# Side-chain substitutions in a nanobody against an Oliverunavirus protein

The target was a putative signal peptide protein from Oliverunavirus, or possibly one domain of it.

Target sequence: MKFIIALIIGVLYAGNVTAQNQYVSTDNYGGLVHQYIEAAEILEEFQTLVVFDKACVSACTIYLSTEYTFPKCMKKGTIFGFHKPRFTKDTKVKDQNYLDLMIRAMWNSYPQPIKDYLTIHGWPEGNKYTIMLDKDMEGVLPYC

Starting nanobody sequence: EVQLVESGGGLVQAGGSLRLSCVASGIDLENHALAWYRQPPGNERDWVATIYGRLKDYADSVKGRFTVSRDNAKNTLYLQMNSLEPEDTATYYCWDYDSQIWGQGTLVTVSS

Predicted starting complex, target first:
Amino acid sequence: MKFIIALIIGVLYAGNVTAQNQYVSTDNYGGLVHQYIEAAEILEEFQTLVVFDKACVSACTIYLSTEYTFPKCMKKGTIFGFHKPRFTKDTKVKDQNYLDLMIRAMWNSYPQPIKDYLTIHGWPEGNKYTIMLDKDMEGVLPYC
Amino acid sequence: EVQLVESGGGLVQAGGSLRLSCVASGIDLENHALAWYRQPPGNERDWVATIYGRLKDYADSVKGRFTVSRDNAKNTLYLQMNSLEPEDTATYYCWDYDSQIWGQGTLVTVSS
Repeated sequence: MKFIIALIIGVLYAGNVTAQNQYVSTDNYGGLVHQYIEAAEILEEFQTLVVFDKACVSACTIYLSTEYTFPKCMKKGTIFGFHKPRFTKDTKVKDQNYLDLMIRAMWNSYPQPIKDYLTIHGWPEGNKYTIMLDKDMEGVLPYC
Repeated sequence: EVQLVESGGGLVQAGGSLRLSCVASGIDLENHALAWYRQPPGNERDWVATIYGRLKDYADSVKGRFTVSRDNAKNTLYLQMNSLEPEDTATYYCWDYDSQIWGQGTLVTVSS
């Protein structure tokens, strides 16, 4: 998955116009957790607006963390897919204790409405996902 | 060459507070998954807290009393320990999951 950062440089007059950064996450089906952590740190540093479009699944849901304060909004019809992190062939450290701790850290980082939903509907392992529709996310994210 | 060095341990009365630091040299901790462990006298090392980016987790025994944090500019991992209990007496170690390196430890003694 790739992300696109759009930087709009405004003309500066006394107090009237500011430049804003935005990143549109379109059809984001996840990938390596460390890459999403690195991306989230950059988005946080610049306070980039993250726009969720079409899908945000798996590691993409790191951007929903309450520990990251960058502004966020969703387009109508966006789906959000949740499953527990897992080892991949590209994972450098394959220590089960490390994975279990990352699962707990990821859980703790989710907004409470997401935790409530996953408690009712499950937070699966493997290739299955619990899906939240944009309507289910209205307590978490504003529409753009 | 590559080192993690903990500091901030000492003797404290129950109910007190301490802040532990873990400073890295020879390696950059930014974007690493980091943890605090502790080893009570005569026991094995127990996990205390993990931080990865801003994602955090805590052992049940310290949740609500301890806070893990990091300052990337200082290449430092922190553990703020509040409401200390005698059962928190241990040598505290920092651990870098990415480099697989332990610090040397700092002793915390909590008197009743």

All structures and changes in binding described here were predicted by computer, and none was measured.

## CDR3 and the CDR2 flank

The first mutant carried D98N in the binder's CDR3, and the modelled interaction was essentially unchanged. Neither the aspartate nor the asparagine kept a steady contact with the target, so the negative charge probably had little to contribute in this setting. The starting design remained the incumbent, the best design so far and the parent of the next mutant.

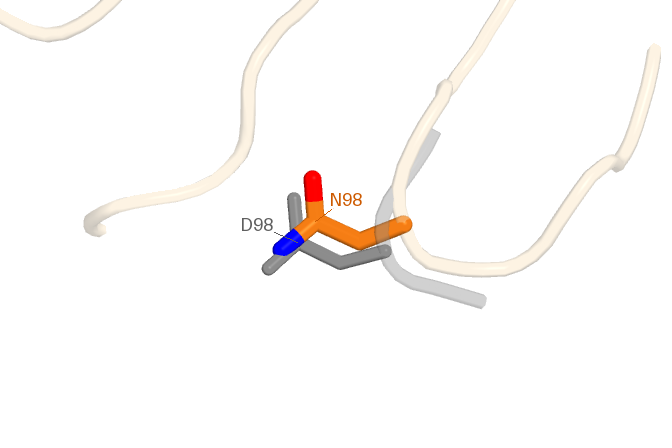
The D98N site, with the old side chain in gray and the new in orange; target residues, blue in other close-ups, are too distant to be drawn. Each close-up shows one of several predicted models, with close polar atoms joined by dashes; only those that persist from model to model count as bonds in the text.

With D57S in CDR2, the modelled interaction again stayed about the same. The aspartate had rested against target R104 and A105, forming a salt bridge with R104 and a hydrogen bond with target N108. Serine kept the packing, gave up those polar contacts and hydrogen-bonded to the backbone of target L101. Meanwhile binder D60 took over the salt bridge to R104, which may have offset the loss. The substitution was not kept.

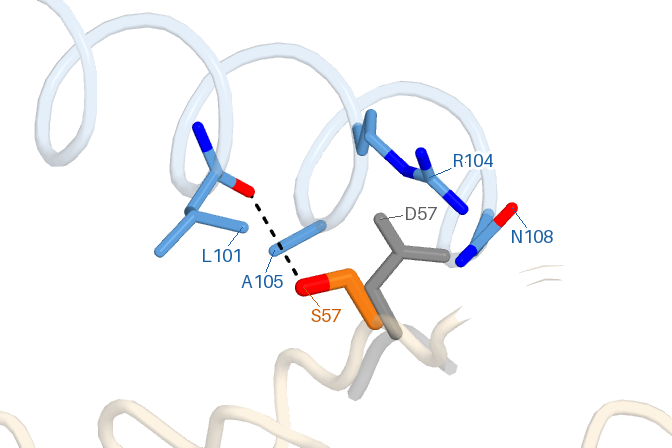
D57S beside target L101, R104, A105 and N108.

## The CDR2 loop and its adjoining strand

L55E, also in CDR2, made the modelled interaction weaker. The leucine had sat among target I37, Y68, A105, M106 and S109, a largely nonpolar pocket. The mutant could not be placed reliably on the target, so its contacts were unknown. A likely explanation was the cost of stripping water from a carboxylate in a site with no positive partner. L55 was retained.

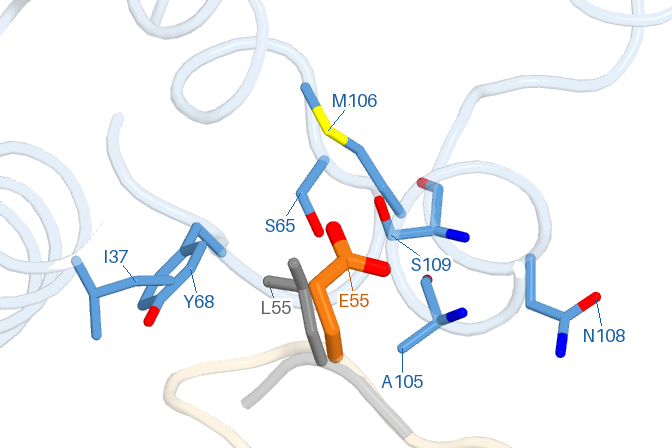
L55E laid onto the incumbent's pose, among target residues including I37, Y68, A105, M106 and S109.

At the neighbouring position, R54V left the modelled interaction much weaker. The arginine had lain against target E44, E67 and Y68, with a salt bridge to E44 and a hydrogen bond to the backbone of E67, while its own backbone bonded to Y68. No dependable pose emerged for the valine mutant. Short, branched and uncharged, valine presumably lacked both the reach and the chemistry for this acidic patch, and the incumbent stood.

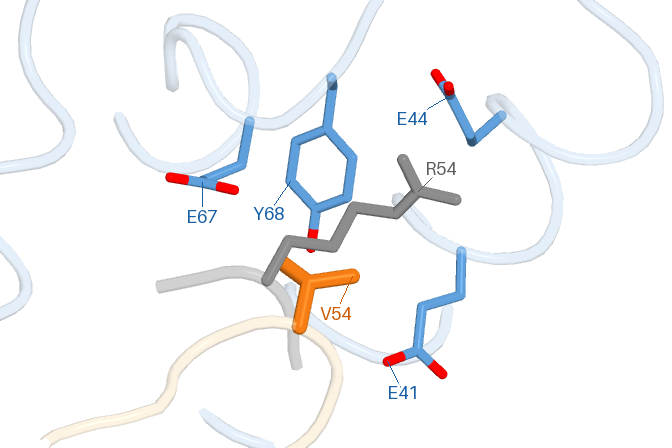
R54V with target E41, E44, E67 and Y68.

Further along CDR2, Y58K made no appreciable difference to the modelled interaction. The tyrosine had hydrogen-bonded to target R104 through its backbone, whereas the lysine only grazed that residue. Elsewhere, binder Y52 gained packing against target V33. The ring at position 58 seemed dispensable, but lysine offered no net advantage and was not adopted.

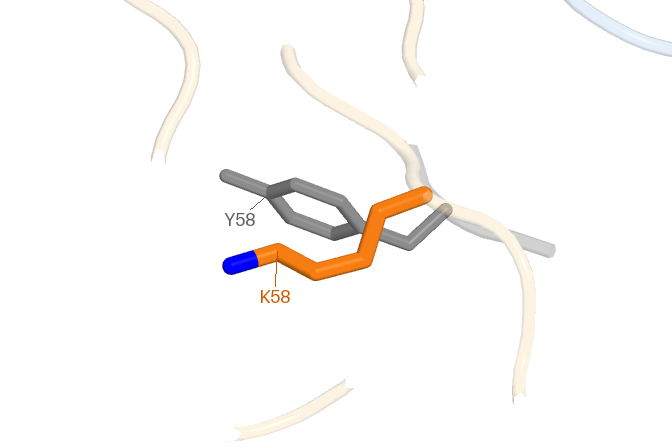
The Y58K site, with no target residue near enough to be drawn.

The next mutant carried Y58R, and the strength of the modelled interaction held roughly level. The backbone hydrogen bond to target R104 was no longer present, and arginine found no lasting contact of its own. Since tyrosine, lysine and arginine all fared alike, this side chain probably mattered little to the interface. The incumbent kept Y58.

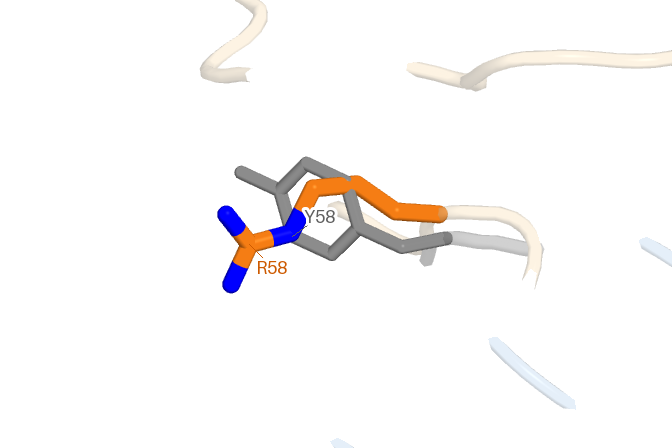
The Y58R site, with no target residue within drawing distance.

When L55F put an aromatic ring into CDR2, the modelled interaction got weaker. Leucine's packing against target I37, Y68, A105, M106 and S109 gave way to an uncertain pose. Phenylalanine is also hydrophobic, so nonpolar character alone was apparently insufficient: a larger, flat ring may have fitted poorly in a space that suited a branched aliphatic chain. The mutant was set aside.

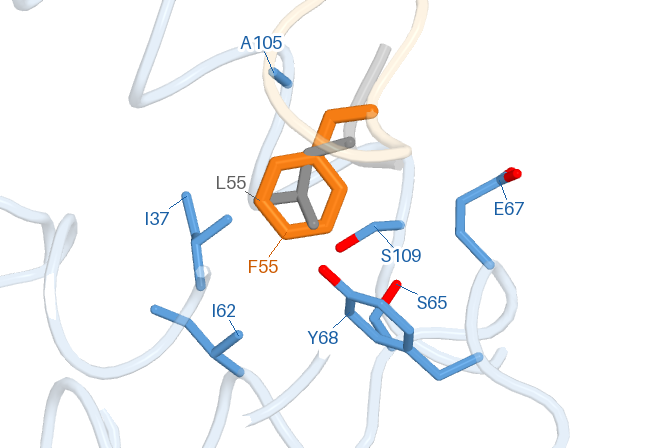
L55F surrounded by target I37, I62, S65, E67, Y68, A105 and S109.

L55S placed a small polar residue at the same position and greatly weakened the modelled interaction. There was no trustworthy pose to inspect, but serine would be expected to leave much of the leucine's pocket empty. Taken together, glutamate, phenylalanine and serine suggested that the site needed both nonpolar chemistry and a particular size and shape. Leucine stayed.

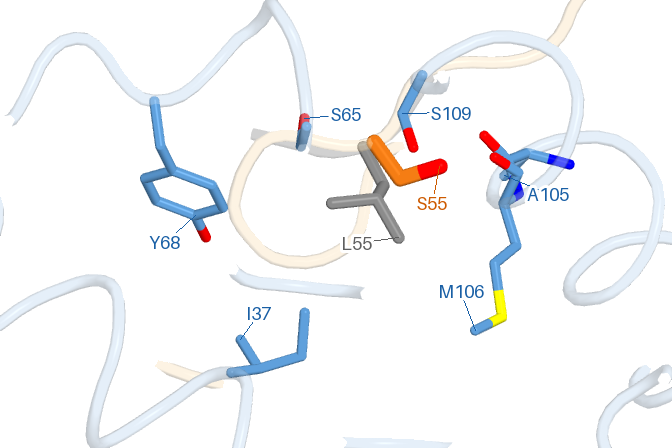
L55S superimposed on the incumbent's pose, with target I37, S65, Y68, A105, M106 and S109.

The CDR2 substitution R54N gave a weaker modelled interaction, though the loss was smaller than with valine. Its pose was too uncertain for contacts to be assigned. Asparagine can form hydrogen bonds, which may have suited the surroundings of target E44 and E67 better than valine did, but it is short and neutral and could not reproduce the salt bridge to E44. The starting design was still the incumbent.

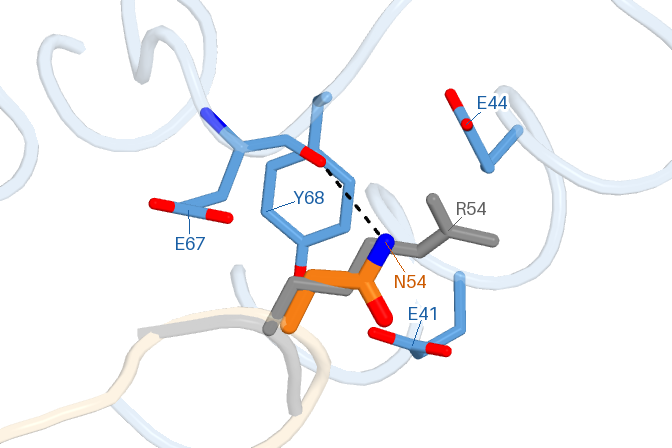
R54N near target E41, E44, E67 and Y68.

## CDR1 and the facing helices

In CDR1, E30Y made the modelled interaction stronger. The glutamate had made no stable contact, whereas the tyrosine lay against target E38. Next door, binder N31 gained packing and a hydrogen bond with target H34, although framework W47 lost its contact with target R104. The gain may have come from these new contacts, from removing a negative charge near target E38 and E41, or from both. This mutant became the incumbent.

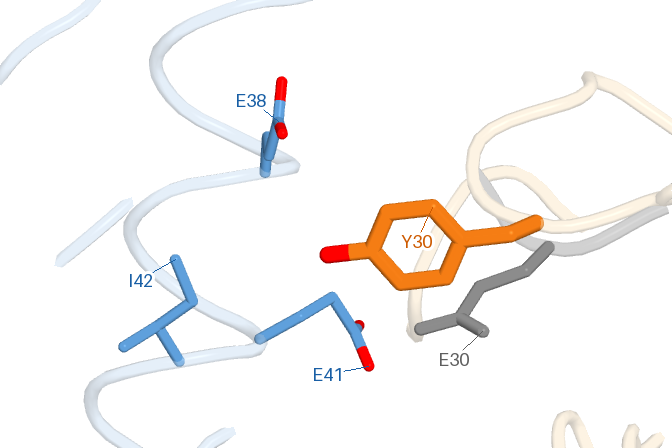
E30Y alongside target E38, E41 and I42.

On that background, A33L in CDR1 strengthened the modelled interaction by a wide margin. Alanine had touched only target Y98, while leucine reached target M102 as well. Binder W47 regained its packing on target R104 and binder Y52 met target V33, though binder D57 lost its hydrogen bond to target N108. The longer aliphatic chain probably filled a gap over a hydrophobic part of the helix, burying surface that a methyl group could not cover. A33L was carried forward with E30Y.

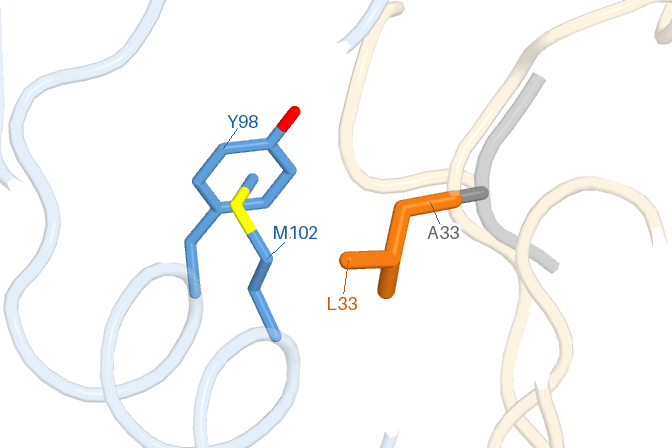
A33L with target Y98 and M102.

Y30R revisited the earlier CDR1 position, and the modelled interaction was about as strong as before. In the current incumbent, the tyrosine only brushed target E38 and E41, and arginine formed no persistent contact despite its complementary charge. This suggested that the earlier benefit owed more to losing the glutamate than to gaining a ring, although the two substitutions were made on different backgrounds. Y30 remained in place.

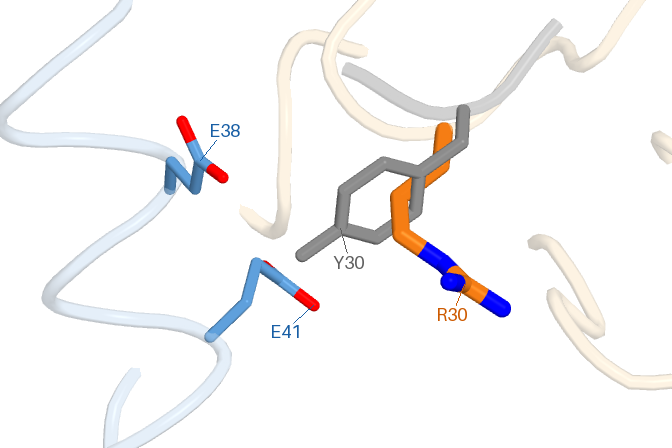
Y30R with target E38 and E41.

## The CDR2 turn and CDR3

Adding a side chain in CDR2 with G53S made the modelled interaction much weaker. The glycine had been in light contact with target I37, E41 and Y68. Serine packed against I37 and hydrogen-bonded to E41; binder R54 also gained packing and a salt bridge with E41, and binder N31 a hydrogen bond to target E38. However, backbone hydrogen bonds were lost from binder R54 to target E41 and Y68, and from binder Y58 to target R104.

These exchanges did not by themselves explain so large a loss. Glycine may have allowed a close approach or a backbone conformation that a side chain disturbed. The incumbent was unchanged.

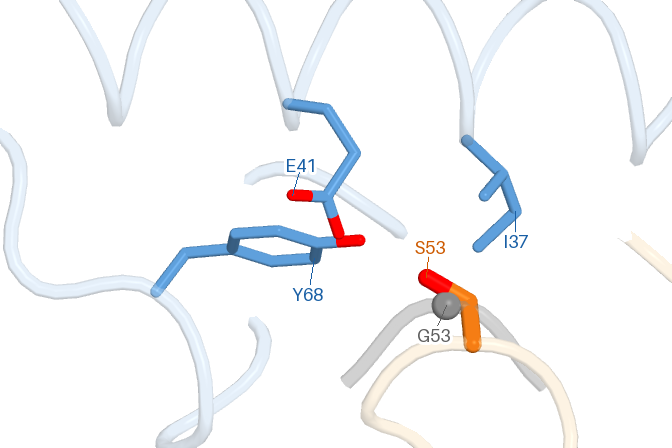
G53S next to target I37, E41 and Y68.

L55E was then tried in the presence of E30Y and A33L, and the modelled interaction became far weaker. Leucine in this incumbent lay against target I37, Y68, A105 and M106, and the glutamate mutant again lacked a reliable pose. The CDR1 substitutions apparently did nothing to make a charge acceptable in this nonpolar pocket, and the mutant was discarded.

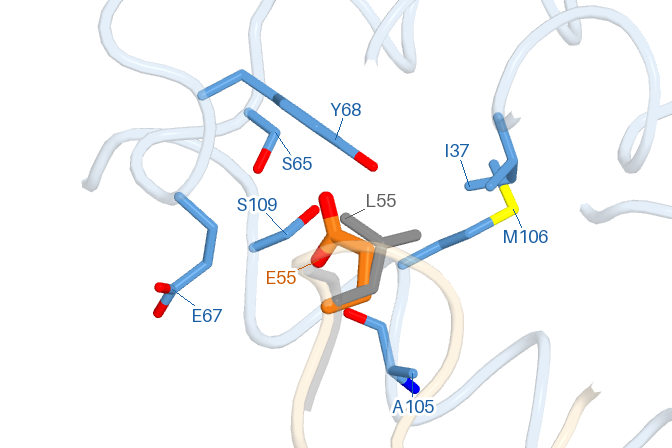
L55E overlaid on the incumbent's pose, with target residues including I37, E67, Y68, A105 and M106.

In CDR3, Y97H neither strengthened nor weakened the modelled interaction appreciably. Histidine preserved the tyrosine's packing against target Y98 and added a hydrogen bond to target D95. One ring seemed to stand in for the other, and the new bond may have done little more than replace bonds to water. The substitution was not taken up.

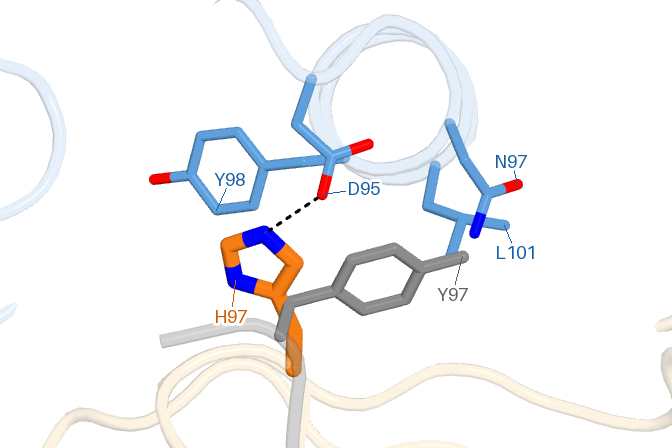
Binder Y97H with target D95, N97, Y98 and L101.

Back in CDR2, a much weaker modelled interaction followed from G53L. Glycine had just skimmed target I37, E41 and Y68, and with leucine the complex could no longer be modelled with confidence. Because a small polar residue and a larger hydrophobic one both fared badly, the constraint was probably one of space or backbone geometry. G53 was kept.

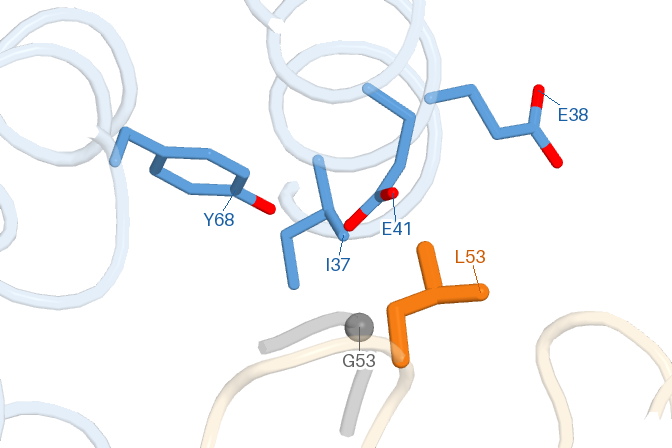
G53L among target I37, E38, E41 and Y68.

Y97G removed a CDR3 side chain altogether, and the modelled interaction got much stronger. Where the tyrosine had packed against target Y98, glycine made only glancing contact with target V93 and Y98. The gains appeared in its neighbours: binder W95 now packed against target Y98 and L101, and binder D98 hydrogen-bonded to target Y98. Binder Y58 lost its backbone hydrogen bond to target R104.

A ring at position 97, whether tyrosine or histidine, may have kept these neighbours from the target helix, while glycine gave the loop the room or flexibility to settle against it. This mutant became the incumbent.

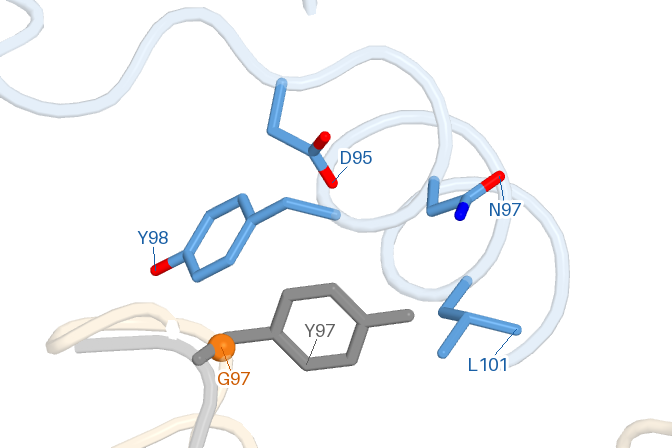
Binder Y97G with target D95, N97, Y98 and L101.

## The interface as a whole

The best design combined E30Y, A33L and Y97G. Its modelled interaction was much stronger than that of the starting nanobody, and its interface was predicted with confidence.

Final nanobody sequence: EVQLVESGGGLVQAGGSLRLSCVASGIDLYNHLLAWYRQPPGNERDWVATIYGRLKDYADSVKGRFTVSRDNAKNTLYLQMNSLEPEDTATYYCWDGDSQIWGQGTLVTVSS

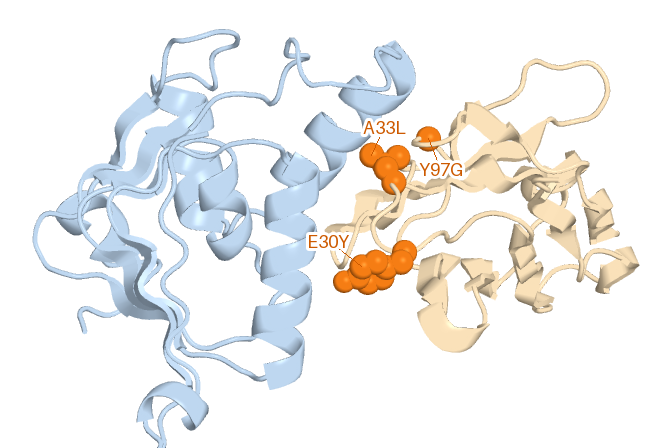
The whole final complex, with the target in pale blue, the binder in pale orange and the side chains that differ from the start as orange spheres.

In CDR2, the predictions favored keeping G53, R54 and L55: no side chain at 53, a long positive one at 54 for the acidic patch around target E44 and E67, and a branched aliphatic one at 55 for the pocket lined by target I37, Y68, A105 and M106. They also favored covering the target helix at Y98, L101 and M102, with leucine at binder position 33 and with glycine at 97, which appeared to let binder W95 and D98 engage. Binder W47 and Y52 supplied further aromatic packing but were never varied, while positions 57 and 58 tolerated the substitutions tried. At position 30, tyrosine was preferred to glutamate, and arginine did about as well as tyrosine.

By the same predictions, a binder should avoid a side chain at 53, a short neutral residue at 54, a charged, small polar or aromatic residue at 55, and probably an acid at 30 or a ring at 97.